# Designing a minibinder against an M48 family metallopeptidase

The target is an M48 family metallopeptidase from Paracoccaceae, or possibly one domain of it. The site spans a helical face rich in arginine and hydrophobic residues, neighbouring loops and the C-terminal tail.

Target sequence: RLRDNRLEVETVSGTEEDIRGRLRAWYRVRGRDYMSRRIDTLVSSLPWVEAPPPFRLMEMSRQWGSCSPSGEIILNPHLVKAPRNCIDYVLIHEMAHLKHHDHGPAFWKLIDTHAGDWRKAKYHLDGLVEVLFTD

Starting binder, 65 residues: MTKEEVVEKYKKILEKLKPYINKELIDQMIEILKKGKSVREINIQFDVFMERIMEFVEFMGRSNQ

Backbone model:
Amino acid sequence: RLRDNRLEVETVSGTEEDIRGRLRAWYRVRGRDYMSRRIDTLVSSLPWVEAPPPFRLMEMSRQWGSCSPSGEIILNPHLVKAPRNCIDYVLIHEMAHLKHHDHGPAFWKLIDTHAGDWRKAKYHLDGLVEVLFTD
Amino acid sequence: MTKEEVVEKYKKILEKLKPYINKELIDQMIEILKKGKSVREINIQFDVFMERIMEFVEFMGRSNQ
Repeated sequence: RLRDNRLEVETVSGTEEDIRGRLRAWYRVRGRDYMSRRIDTLVSSLPWVEAPPPFRLMEMSRQWGSCSPSGEIILNPHLVKAPRNCIDYVLIHEMAHLKHHDHGPAFWKLIDTHAGDWRKAKYHLDGLVEVLFTD
Repeated sequence: MTKEEVVEKYKKILEKLKPYINKELIDQMIEILKKGKSVREINIQFDVFMERIMEFVEFMGRSNQ
């Protein structure tokens, strides 16, 4: 069946499928934009990073991010939902791999110097479950 | 409930999420709800957003292991 023209589309534009489609597209665009802006901002404070590294979004089942051997940052799309301090921690963690490939003392010194109190970020994320269940 | 009442209800819920969820996304979702054309549209928009939040909460549970 051919959908009616503009009028029926406007009346049907409130259909659940159309609304879901618009929100999925909105989410994808906003997530990429947010990560790009955060990376650009953080790079100015990370002396071993000369320019914003390339990045891409990819669903990963147990990771927030990774750093490829080529220096591309791979980010879980779910990360954009986290508070900024959590997002910054993950971004700094992955960009630290541009300097140190392993998680030795030098790597963690970079994290401690630049990433702030990441344990507080984790505590806030754990608290979200309690807020959802108690309210 | 009127459109305005439904938006206000959902806004209060979304504001409680700001300590735990990206505040920019919360603010943007509130603006989307305010522009909704009907109660039905606003309800669907909120439900979809909360589904995405619950996916994130589930992922956090796995990645904290």

All structures and outcomes here are computed, not measured. Each mutant of the binder is compared with the parent, the best design so far.

## Leu25Met + Glu51Tyr + Arg62Asn

Leu25 rests against the target's Trp26, Tyr27 and Lys81, Glu51 pairs with target Arg20, and binder Arg62 hydrogen-bonds to target Ser61's backbone. What happens when all three change?

Result: The mutant comes out far behind in the prediction, with no reliable pose. Losing the salt bridge may contribute, but the three effects cannot be separated.

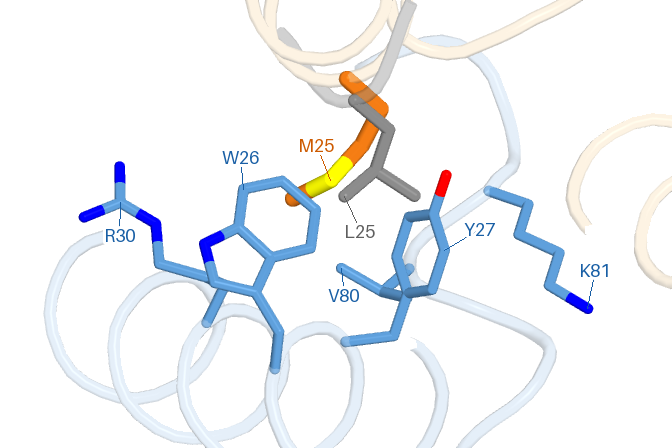
Leu25Met near target Trp26, Tyr27 and Lys81, with the old side chain gray, the new one orange and target residues blue. The close-ups each come from a single predicted structure, whose polar contacts are dashed; a bond that most other predictions lack is treated as absent in the text.

## Gln28Phe

Gln28, in the binder's second helix, lies against target Trp26. How does an aromatic ring fare there?

Result: It comes out ahead in the prediction and becomes the parent. Phe28 reaches the target's Arg22 and Leu23 as well as Trp26, probably burying more nonpolar surface.

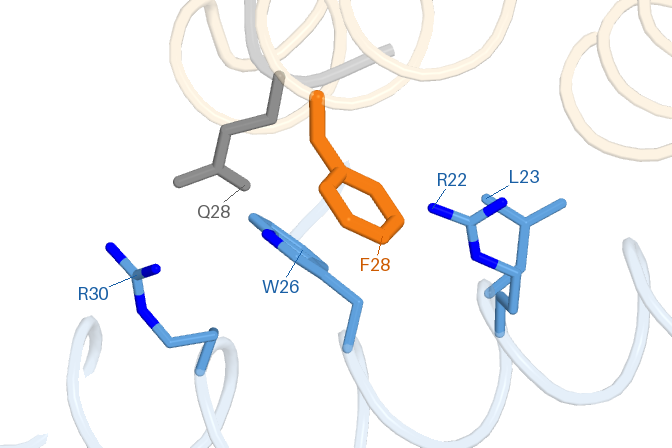
Gln28Phe with target Arg22, Leu23 and Trp26.

## Phe28Glu + Arg40Lys + Val48Ile

On the target, Phe28 covers Arg22, Leu23 and Trp26, Arg40 grazes Thr11 and Val12, and Val48 meets Glu16 and Ile19. What do an acid and two conservative swaps do?

Result: The prediction is about level, so the parent stays. Glu28 bonds to target Trp26 and Arg30, perhaps making up for the ring. Ile48 meets target Ile19, Arg20 and Leu23, while Lys40 makes no lasting contact.

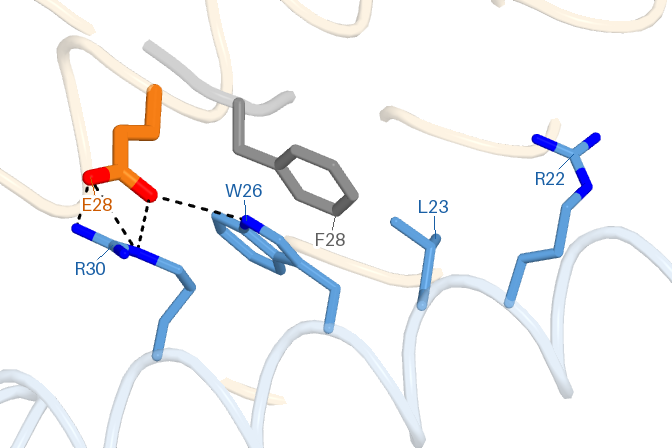
Phe28Glu with target Trp26 and Arg30.

## Phe28Met + Gln45Arg + Gln65Gly

Phe28 sits by target Trp26, Gln45 touches target Ile19, and the terminal Gln65 brushes target Arg62. How does this combination do?

Result: Far behind in the prediction, it has no dependable pose. A new positive charge facing an arginine-rich helix is one possible cause.

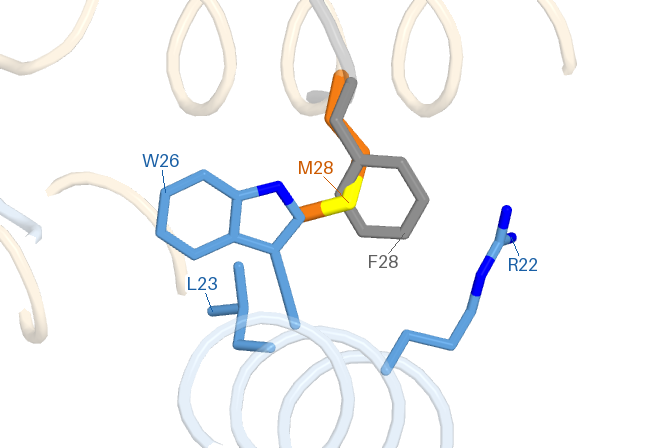
Phe28Met with target Arg22, Leu23 and Trp26.

## Val48Leu

Val48, in the third helix, contacts target Glu16 and Ile19. Does a longer side chain matter?

Result: The prediction hardly moves, and the parent stays. Leu48 adds target Arg20, but binder residues 28 and 29 lose target Leu23, which may offset the gain.

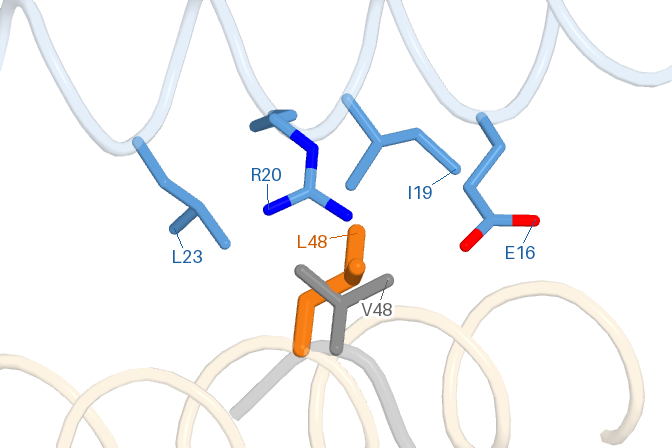
Val48Leu with target Glu16, Ile19 and Arg20.

## Asn22Val

Asn22, in the loop after the first helix, lies against target Tyr34 and Lys81 and hydrogen-bonds to the backbone of target Val80 and Lys81. What does valine do here?

Result: This mutant falls far behind in the prediction, and no trustworthy pose emerges. Valine has no side-chain amide, so the loop probably loses a polar anchor.

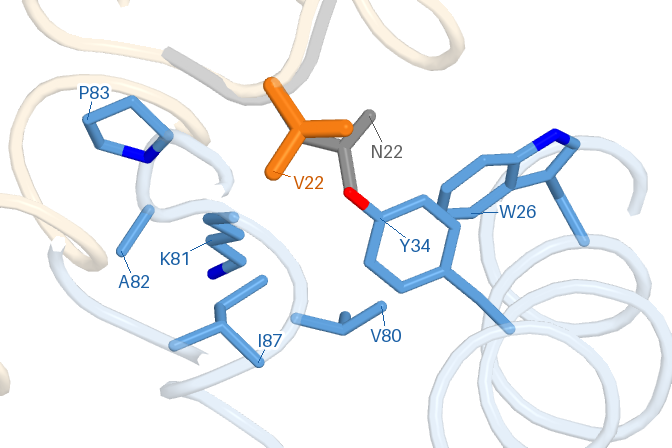
Asn22Val laid onto the parent's pose, near target Tyr34, Val80 and Lys81.

## Leu25Met + Arg52Gln

Leu25 contacts target Trp26, Tyr27 and Lys81. Arg52 lies against target Leu23 and the like-charged Arg20. What follows from changing both?

Result: Mutant and parent finish roughly even in the prediction, and neither mutation is kept. Met25 retains leucine's partners, so it is unlikely to explain its earlier setback alone. Gln52 meets target Tyr27, and its backbone bonds to target Lys81.

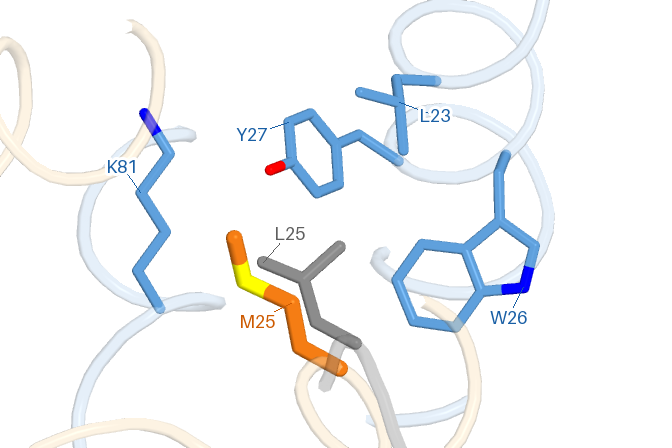
Leu25Met with target Trp26, Tyr27 and Lys81.

## Lys18Arg + Arg52Ile

Lys18 has no stable contact with the target, while Arg52 sits by target Arg20 and Leu23. How does this pair fare?

Result: The pair comes out far ahead in the prediction and is carried forward. Ile52 nestles against target Tyr27 and Lys81, with a backbone bond to the latter. Arg18 stays clear of the target, making Ile52 the likelier contributor, though it is not tested alone. Glutamine also removed the charge, so hydrophobic packing may be the difference.

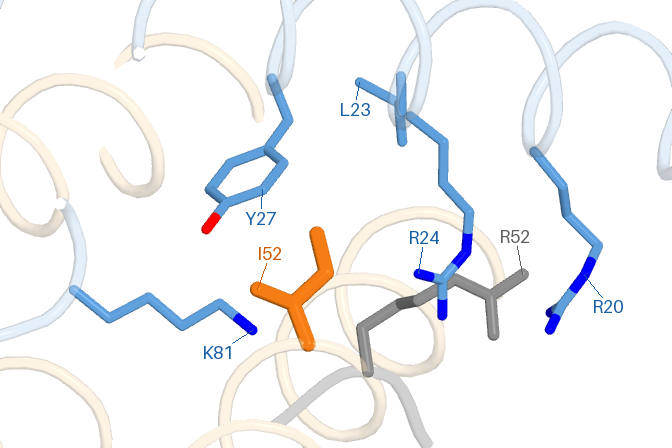
Arg52Ile with target Arg20, Tyr27 and Lys81.

## Phe59Leu

Phe59 fits among the target's Ser61, Arg62, Gln63, Trp64, Asn76 and His78. What if leucine takes its place?

Result: Leucine comes out behind in the prediction. The binder shifts, and Leu59 meets target Leu128 and Val131 instead. It may suit the original, partly polar pocket poorly.

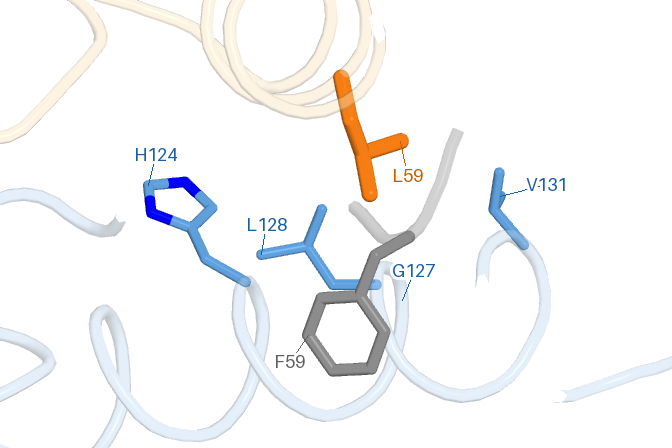
Phe59Leu near target Leu128 and Val131, with the parent laid onto the mutant's pose.

## Arg62Lys

Binder Arg62 hydrogen-bonds to the backbone of target Ser61. Does the type of basic residue matter?

Result: The prediction shows little difference, and arginine stays. Lys62 only skims target Ser61 and Arg62, suggesting that the bond is dispensable.

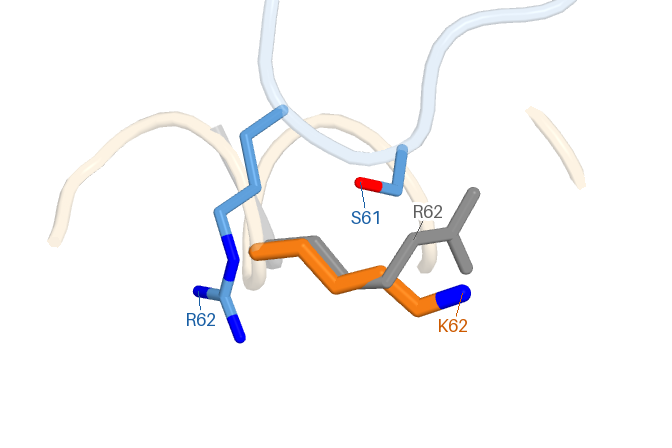
Arg62Lys with target Ser61 and Arg62.

## Asn22Leu + Phe49Ile + Asn64Tyr

Asn22 bonds to the target's backbone at Val80 and Lys81, Phe49 touches target Leu23, and Asn64 grazes target Lys122 and Leu125. What do these replacements bring?

Result: The prediction puts them far behind. Leu22 keeps the backbone bond to target Lys81 but loses the bond to Val80, while Ile49 and Tyr64 make only glancing contact. As with valine, the missing amide at 22 is a plausible cause.

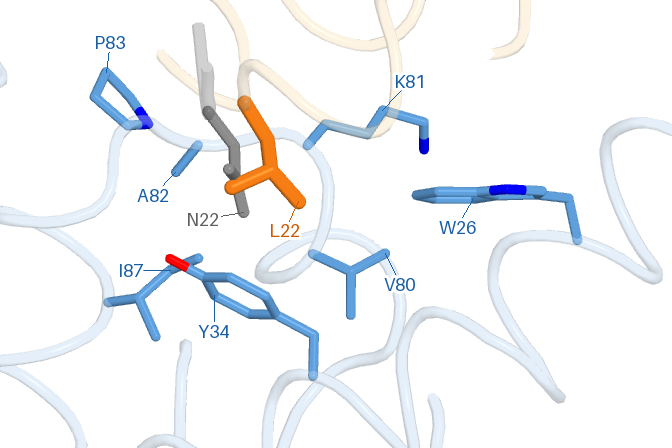
Asn22Leu with target Tyr34, Val80 and Lys81.

## Phe28Gln

In this parent, Phe28 contacts target Trp26 and Arg30. What happens when the original glutamine returns?

Result: Glutamine comes out ahead in the prediction and is kept. It retains both contacts and hydrogen-bonds to target Arg30, while binder Asn22 rearranges its bonds. The ring had already lost target Arg22 and Leu23, so its earlier advantage probably depended on that context.

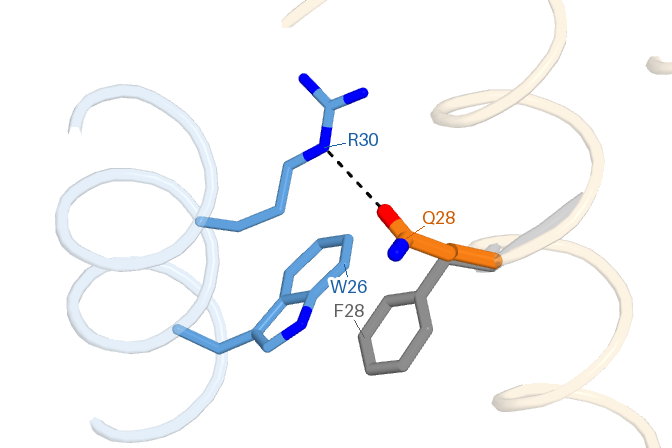
Phe28Gln with target Trp26 and Arg30.

## Asn43Phe + Gln45Met + Phe49Ala

Asn43 has no regular partner on the target, while Gln45 and Phe49 both touch target Leu23. How does reworking this stretch turn out?

Result: Ahead in the prediction, this mutant becomes the parent. Met45 keeps target Leu23, a good match for its nonpolar chain, while Phe43 and Ala49 make no lasting contact. The first helix resettles on the target's tail. These contacts do not reveal which mutation helps.

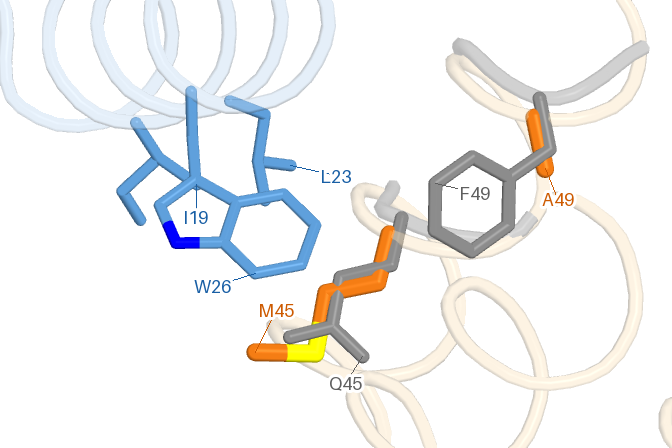
Gln45Met and Phe49Ala with target Ile19, Leu23 and Trp26.

## Leu17Pro + Glu55Leu + Gln65Ser

Leu17 leans on target Phe133, Glu55 pairs with target Arg24, and Gln65 brushes target Arg62. What is the joint effect?

Result: The mutant lands far behind in the prediction, without a credible pose. Proline may disrupt the first helix, and leucine cannot form the salt bridge. Either could be responsible.

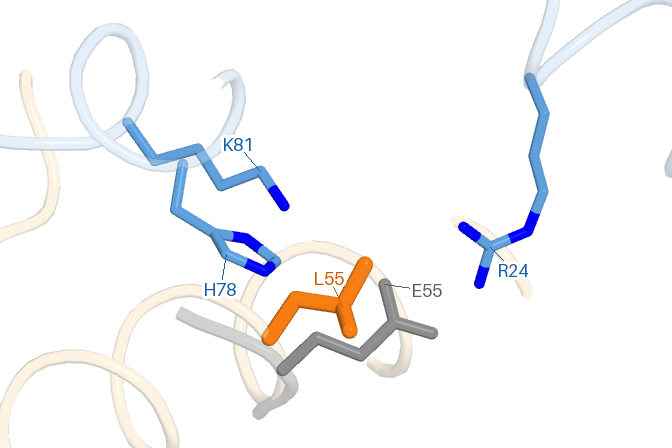
Glu55Leu laid onto the parent's pose, near target Arg24, His78 and Lys81.

## Phe59Gln

Phe59 occupies the pocket around target Trp64, Asn76 and His78. How does a polar side chain compare?

Result: It draws about level in the prediction, and phenylalanine stays. Unlike leucine, Gln59 remains in the pocket, hydrogen-bonding to target Asn76 and the backbone of target Met60 and Ser61. These bonds may compensate for the ring.

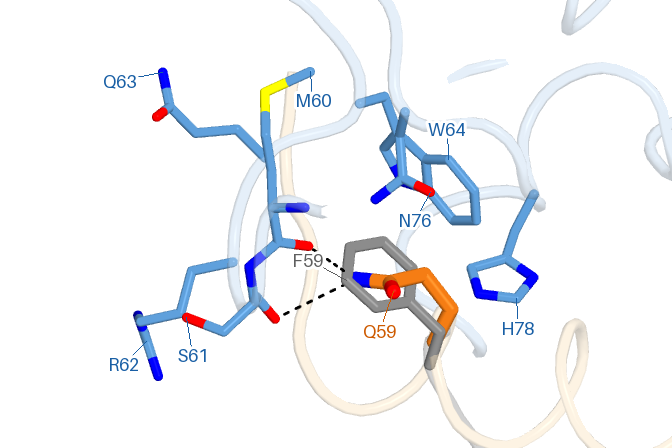
Phe59Gln with target Met60, Ser61, Trp64, Asn76 and His78.

## Ile53Val

Ile53 touches target Phe133. What does trimming one carbon do?

Result: Little changes in the prediction, and the parent stays. Val53 and binder Met50 both lose target Phe133, so those contacts seem minor.

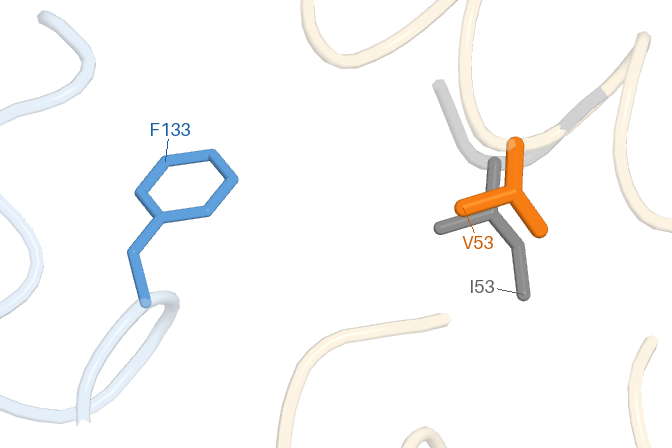
Ile53Val with target Phe133.

## Tyr20His

Tyr20 lies against target His124, Val129 and Val131, with a backbone bond to His124. How does a smaller ring do?

Result: The two are about even in the prediction, so tyrosine stays. His20 keeps the backbone bond and meets target Leu132 instead, suggesting that the tail accommodates either ring.

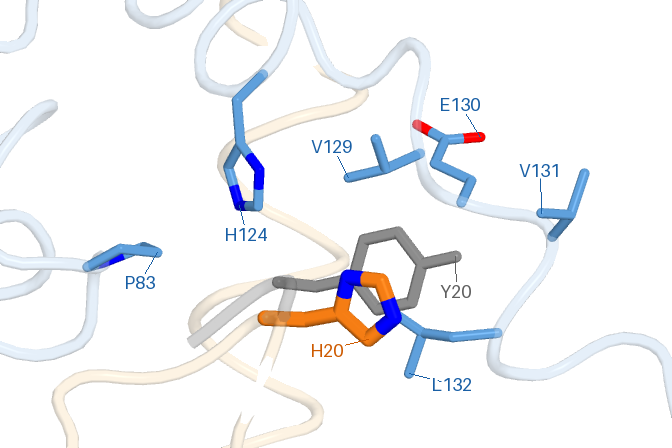
Tyr20His with target His124, Val131 and Leu132.

## What this target wants from a binder

The best design carries Lys18Arg + Asn43Phe + Gln45Met + Phe49Ala + Arg52Ile. It comes out far ahead of the start in the prediction, with a confidently modelled interface.

Final sequence: MTKEEVVEKYKKILEKLRPYINKELIDQMIEILKKGKSVREIFIMFDVAMEIIMEFVEFMGRSNQ

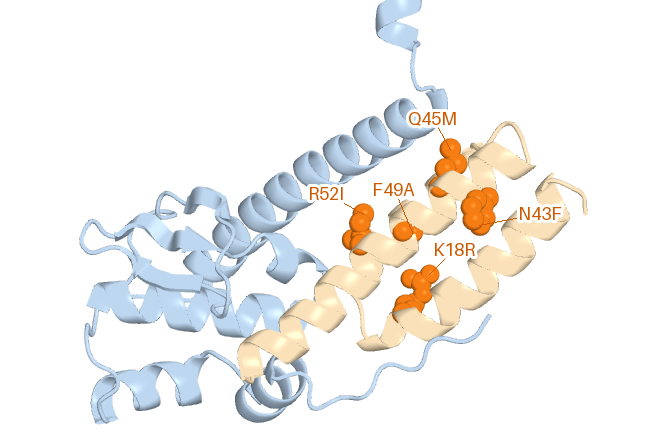
The final complex, with the target pale blue, the binder pale orange and side chains that differ from the start as orange spheres.

The predictions favor asparagine at binder position 22, bonding to the target's backbone around Val80. They favor nonpolar side chains at 25, 45, 48 and 52, covering target Leu23, Tyr27 and the stem of Lys81. Acidic residues at 24, 47, 51 and 55 complement target Arg37, Arg20 and Arg24, though none is tested alone.

Binder Phe56 and Phe59 occupy the region around target Trp64 and His78, where position 59 accepts an aromatic ring or a hydrogen-bonding amide. Position 28 depends on context, with glutamine favored once Ile52 and Arg18 are present. Positions 20, 48, 53 and 62 tolerate modest swaps.

The predictions argue against aliphatic residues at 22 and leucine at 59. With less certainty, they discourage arginine facing the target's basic helix, removal of the acids at 51 and 55, and proline within the first helix.